Biochemist: The target has an aspartate on a strand, right beside a lysine. What protein is this, and what faces that pair?

Structural biologist: It is a bacterial nucleotidyltransferase domain-containing protein, or one domain of it, and the binder is an antibody Fv. All structures and changes in binding here come from computer prediction, with nothing measured at the bench.

Biochemist: The target reads: MAADLKTISETIKNYANDVRHVMPVDKVILFGSYAKGTATEQSDIDICFFLQSFLGKRRVDILYELLELTHKYKGVYFEPTVFPTEEIERGNPFVQEILRTGIEL

The starting antibody reads: VH: QVQLVQSGAEVKKPGSSVKVSCKASGGTSNTYFLSWVRQAPGQGLEWMGRIWLSDGSTNYAQKFQGRVTITADKSTSTAYMELSSLRSEDTAVYYCARRQSLKSSYGFVWVMGVWGQGTAVTVSS VL: DIQMTQSPSSLSASVGDRVTITCRASQSISNLLSWYQQKPGKAPKLLIYAASNLQSGVPSRFSGSGSGTDFTLTITSLQPEDFATYYCQQYFTPPPTFGQGTKVEIK

Structure prediction before any mutation:
Amino acid sequence: MAADLKTISETIKNYANDVRHVMPVDKVILFGSYAKGTATEQSDIDICFFLQSFLGKRRVDILYELLELTHKYKGVYFEPTVFPTEEIERGNPFVQEILRTGIEL
Amino acid sequence: QVQLVQSGAEVKKPGSSVKVSCKASGGTSNTYFLSWVRQAPGQGLEWMGRIWLSDGSTNYAQKFQGRVTITADKSTSTAYMELSSLRSEDTAVYYCARRQSLKSSYGFVWVMGVWGQGTAVTVSS
Amino acid sequence: DIQMTQSPSSLSASVGDRVTITCRASQSISNLLSWYQQKPGKAPKLLIYAASNLQSGVPSRFSGSGSGTDFTLTITSLQPEDFATYYCQQYFTPPPTFGQGTKVEIK
């Protein structure tokens, strides 16, 4: 029984908007299997947030906040990651692959 | 120092379009968010939209959705804002503005710190 | 959209006076607030960013404070060149939004 891709797409957009309400988000990229169209029911939803500022918080504390916001979305498994916006212009290979292969939300 | 130089003043008739340019000079590291902000005579500042120069993606304020188009030409370091279906209330000075990364006590922030000189657009019959 | 409300809308003051302008956000914006000065016919000039950080080249008589929803710009000894309109701007949540402005007139 494949998940309804339109319903999952709305769930992904809703989660991204929840984060936008509590953090200074510049860019949100869906990547991995959901962006490539190869996702299954067992696939994590890989989503990358670029924040204008960490506001003095450690990255791990921001990751905990991102995970806390996933709890209201039952039946899906978000795997959030986060970088400061300036990382887009650095040569970080992981970030560049996300930008190359992902879908901006 | 990055400087933003805008095109000259324009007088337009209602129903027409205007296209304002904004050329960046004096730096190559880059203004990857460039915004357009307008100011009607005697009024405050109103954000219209922005472009991410690295991939050309845009976001527009809902008020201007459908009438504004923001584009960029990387080869000339020039961004453009086009506003269509002009009305008299579109009479304003139009600014381009670039974010810059600035150090704060909480790390770096991105702030609209670099502004063009403004382009006056008058819409009259 | 986050609404930014400045107070007062205008004020008159004498050279040497202490001037205080406030800005209130309709929801928390943490400290992601800037203050701009604008003189007639000129583009806005950044004064303060991240609520309290003074931009390079801005005189130390300017200061900013606040976090969350309530923010203040203070000029401790008003000078003739400080005649201008002042705007706050939030950049926490898109779209960025500005206060309506505060016109400072030298008496």

I number each chain sequentially, marking heavy residues H: and light residues L:, with no prefix for the target. How do they meet?

Structural biologist: The aspartate, D26, forms a salt bridge with H:R99, and K27 forms another with H:D55. The heavy chain also lies against helical T85, E86, I88 and E89, while the light chain covers V22 to P24 and L55. Both reach Q52.

Biochemist: The first trial makes L:T93R and L:P96Y in CDR-L3. The threonine grazes R20, and the proline has no lasting contact. Do these mutations weaken the hold?

Structural biologist: No, the predicted hold becomes much firmer, making this the running best. L:R93 lies against H21, and L:Y96 brushes D26. Elsewhere, L:Q27 hydrogen-bonds to the H21 backbone and H:W52 gains T85, though H:W110 loses E86. Longer side chains may extend the interface, but I cannot divide the credit.

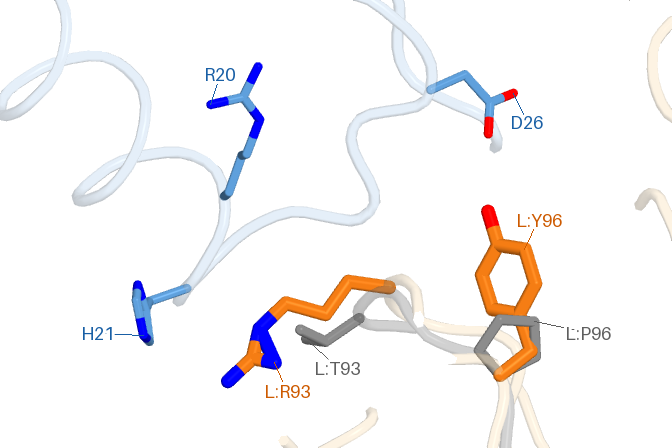
L:T93R and L:P96Y near R20, H21 and D26, with old side chains gray, new ones orange and target residues blue. Here and below, any dashes link polar atoms that lie close in one sampled model; the description keeps to bonds found in a majority of the models.

Biochemist: On top of those come H:W110Q in CDR-H3 and L:Y91F. Both old rings rest on Q52, with L:Y91 also making a backbone hydrogen bond to it. Is the binder likely to be stickier?

Structural biologist: Yes, it is predicted to be stickier, and becomes the running best. H:Q110 still touches Q52 and adds a hydrogen bond to E86. L:F91 keeps the backbone bond without the packing, and L:S30 leaves L55. An amide plausibly suits this polar patch, although either mutation could be responsible.

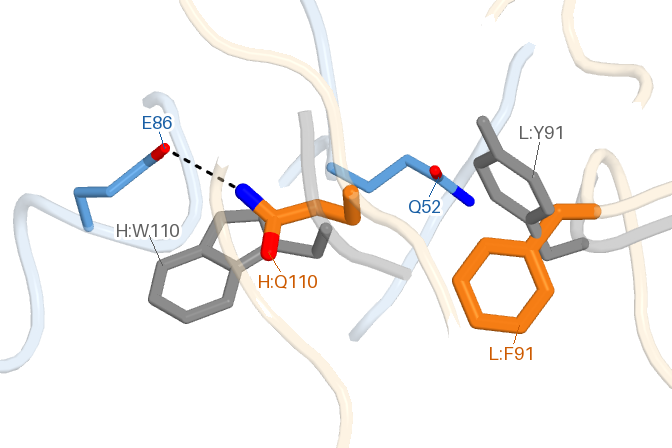
H:W110Q and L:Y91F beside Q52 and E86.

Biochemist: Now H:F33Y and H:Y106V. The CDR-H1 phenylalanine sits on D26, the CDR-H3 tyrosine on G56. Bad news for binding?

Structural biologist: Yes, predicted binding suffers badly, so both are dropped. No reliable pose emerges. The added hydroxyl might crowd D26, or valine might fall short of G56.

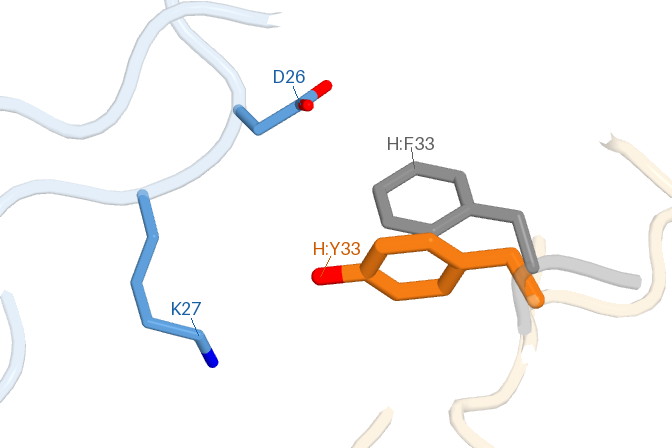
H:F33Y near D26 and K27, overlaid on the earlier pose.

Biochemist: H:F33Y returns with H:R99I, changing both the ring on D26 and its salt-bridge partner. Does the grip loosen?

Structural biologist: Yes, the modelled grip is far looser, and the antibody's placement is uncertain. Isoleucine cannot balance the aspartate's charge, though H:F33Y remains a suspect too.

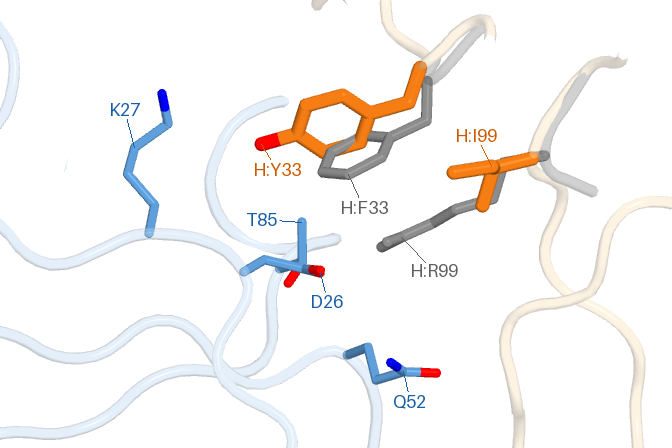
H:F33Y and H:R99I near D26, K27, Q52 and T85, on the earlier pose.

Biochemist: What about H:N30R with L:F92S? The asparagine skims E89, while the phenylalanine covers V22, M23 and P24. Any stickier?

Structural biologist: No, it is expected to be much less sticky, with no dependable pose. Serine probably leaves that hydrophobic stretch uncovered, whatever arginine might offer E89.

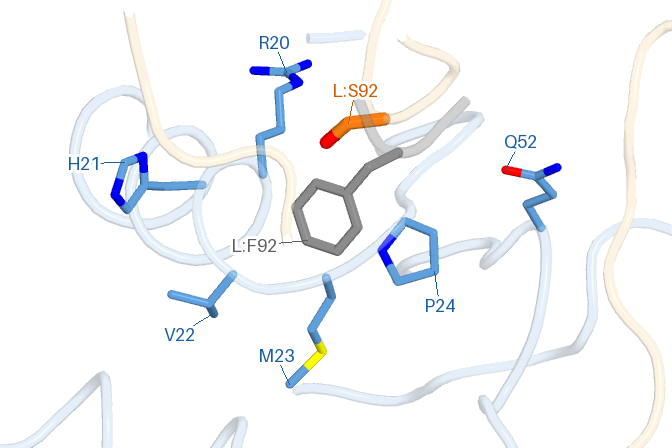
L:F92S beside V22, M23 and P24.

Biochemist: Take H:D55N and H:Y106L. The CDR-H2 aspartate pairs with K27 but sits near the like charge of E104, and the tyrosine lies on G56. Does binding suffer?

Structural biologist: Yes, severely in the prediction, which finds no convincing arrangement. Asparagine removes the repulsion but also the salt bridge, perhaps a poor trade. Losing the tyrosine may contribute.

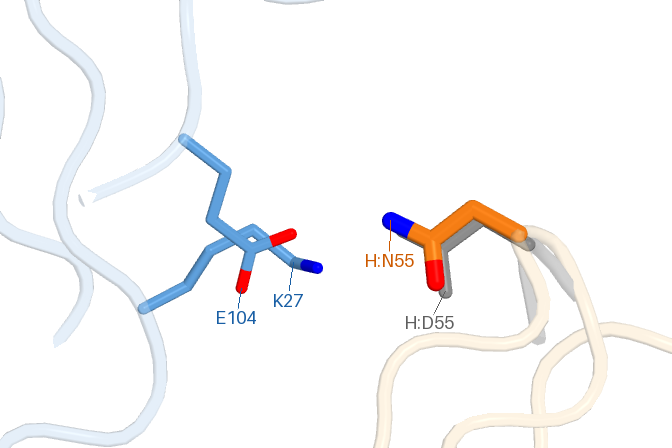
H:D55N with K27 and E104, on the earlier pose.

Biochemist: Next are H:F33K, replacing the ring on D26, and H:F108L, replacing one that lightly touches Q52, S53 and E86. Is the hold reduced?

Structural biologist: Yes, the computed hold is weaker than the running best's. H:L108 settles against E86, but H:K33 only brushes T85 instead of pairing with D26. The lost ring contact may outweigh leucine's gain.

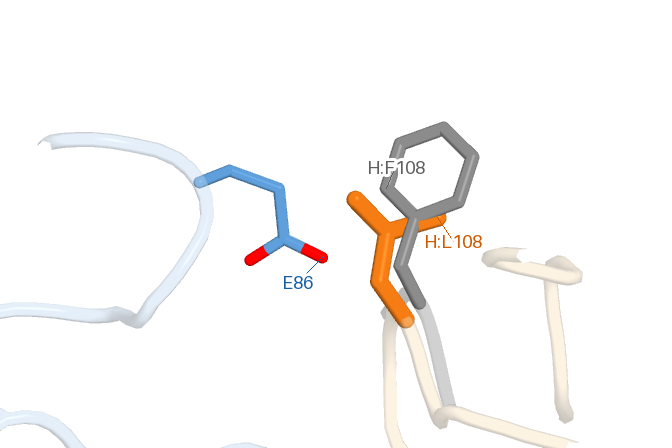
H:F108L next to E86.

Biochemist: Suppose H:N30I accompanies H:D55N, altering the faint E89 contact and the K27 bridge. Is that likely to stick better?

Structural biologist: No, far worse by prediction, and the pose is unresolved. A second loss with H:D55N suggests the charge matters, though isoleucine near acidic E89 could also hurt.

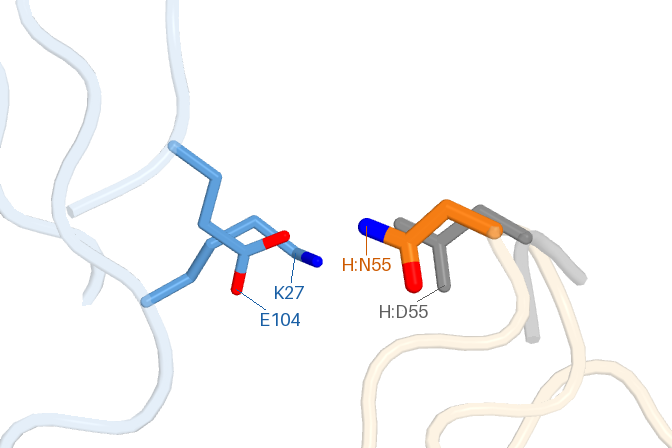
H:D55N beside K27 and E104, overlaid on the earlier pose.

Biochemist: H:R50Y and L:R93N replace two arginines, the first just reaching D26 and the second resting on H21. Is that bad news?

Structural biologist: Yes, predicted binding falls steeply, without a trustworthy pose. Asparagine may be too short for H21, and tyrosine removes a positive charge near D26.

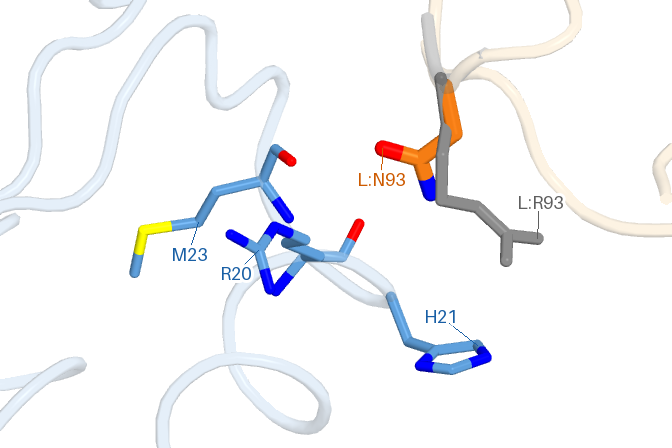
L:R93N near R20, H21 and M23, on the earlier pose.

Biochemist: Then H:T31H and L:F92V. The threonine contacts E89, and the phenylalanine spans V22 to P24. Does the hold slacken?

Structural biologist: Yes, the predicted hold is greatly reduced. H:H31 contacts I88 instead, and L:V92 retains only P24. H:F33 gains K27, and H:R50 gains a salt bridge and a hydrogen bond to D26, but the H:Q110 bond to E86 and the L:R93 contact with H21 disappear. The gains apparently cannot offset those losses.

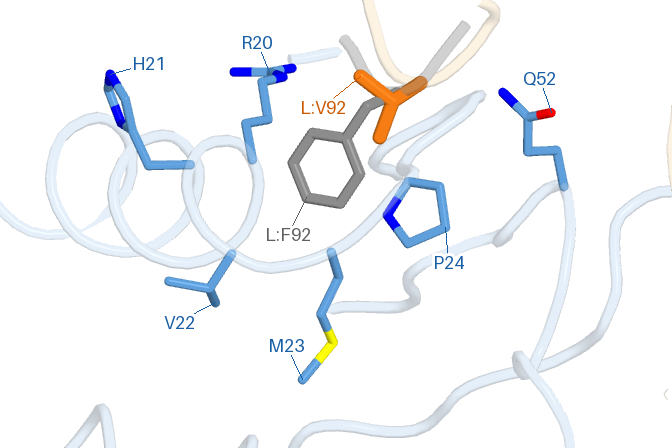
L:F92V against the stretch from R20 to P24, with Q52.

Biochemist: Consider L:N31D in CDR-L1, where the asparagine grazes L55, together with L:F92D at the ring over V22 to P24. More sticky?

Structural biologist: No, much less so in the model, which cannot place the antibody with confidence. Both mutations put charge beside nonpolar surface, where shedding water is probably costly.

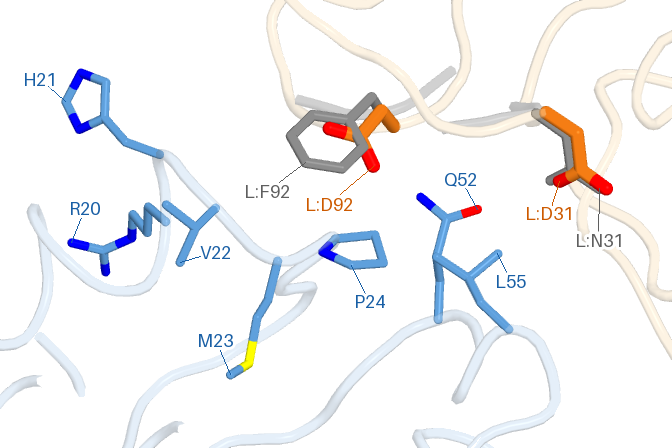
L:F92D and L:N31D near V22, M23, P24 and L55, on the earlier pose.

Biochemist: H:W52S removes a tryptophan lying across D26, K27 and T85, and H:R99Y replaces the arginine paired with D26. Is binding hurt?

Structural biologist: Yes, the expected loss is large, and no clear pose remains. Serine offers little surface and tyrosine no positive charge, so either could undermine the contact with this strand.

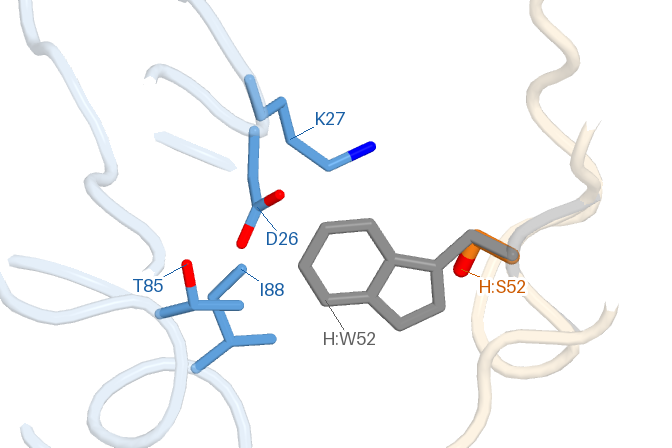
H:W52S near D26, K27, T85 and I88, on the earlier pose.

Biochemist: Now H:D55N at the K27 bridge joins L:F92L at the V22 to P24 patch. Does that reduce the hold?

Structural biologist: Yes, the modelled hold drops sharply, with the pose in doubt. Leucine stays hydrophobic but lacks the ring's flat face. With H:D55N present, however, I cannot judge leucine alone.

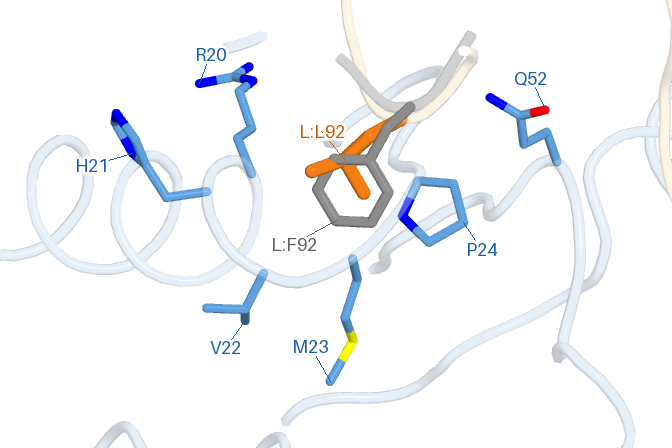
L:F92L beside V22, M23 and P24.

Biochemist: How about H:Y32K and H:D55E? The tyrosine now only skims E89, and the aspartate pairs with K27 near E104. Likely to be stickier?

Structural biologist: No, the prediction is far less sticky and gives no credible pose. Glutamate keeps the charge, but its length may spoil the bridge or approach E104. Alternatively, H:Y32 may support its loop.

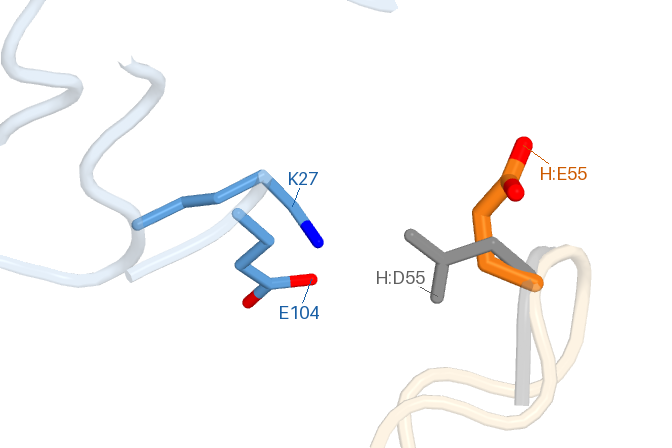
H:D55E with K27 and E104, on the earlier pose.

Biochemist: L:N31L and L:R93N change the light touch on L55 and the contact with H21. Bad news for binding?

Structural biologist: Yes, predicted binding suffers heavily. The antibody shifts, and neither new residue keeps a consistent contact. Losing arginine's reach would fit both trials with L:R93N, though the contacts do not explain the shift.

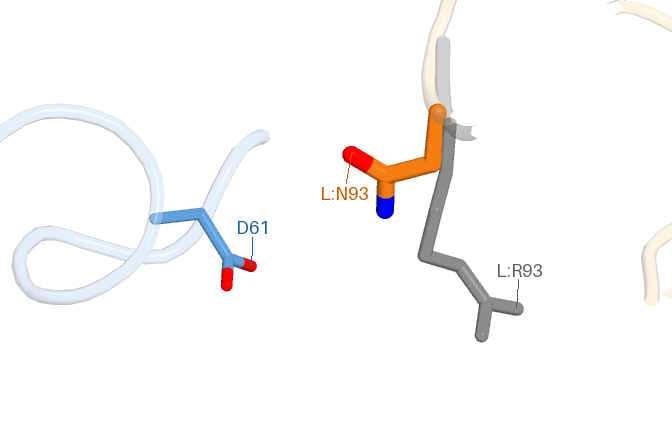
L:R93N with D61, the old binder overlaid on the new pose.

Biochemist: Which design is best overall?

Structural biologist: The one from the second trial, carrying L:T93R, L:P96Y, H:W110Q and L:Y91F. Its predicted binding is far better than the start's, with moderate confidence in the interface.

It reads: VH: QVQLVQSGAEVKKPGSSVKVSCKASGGTSNTYFLSWVRQAPGQGLEWMGRIWLSDGSTNYAQKFQGRVTITADKSTSTAYMELSSLRSEDTAVYYCARRQSLKSSYGFVQVMGVWGQGTAVTVSS VL: DIQMTQSPSSLSASVGDRVTITCRASQSISNLLSWYQQKPGKAPKLLIYAASNLQSGVPSRFSGSGSGTDFTLTITSLQPEDFATYYCQQFFRPPYTFGQGTKVEIK

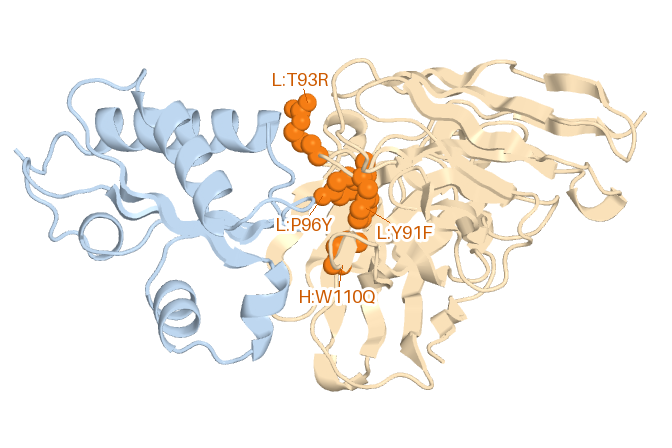
The final complex, with the target pale blue, the binder pale orange and side chains differing from the start as orange spheres.

Biochemist: So what does this target want from a binder?

Structural biologist: The predictions favor complementary charges on its strand, H:R99 for D26 and H:D55 for K27, flanked by the aromatic H:F33 and H:W52. They favor a broad hydrophobic ring, L:F92, over V22 to P24, with L:L32 against P24 and L55, and H:Y106 on G56. They also favor the long L:R93 at H21, an amide at H:110 for E86, and the backbone bond between L:F91 and Q52.

They argue against shrinking those rings, neutralizing either salt bridge, shortening L:R93 or placing acids against the nonpolar patch. Since every mutation comes paired with another, each single-position preference remains an inference.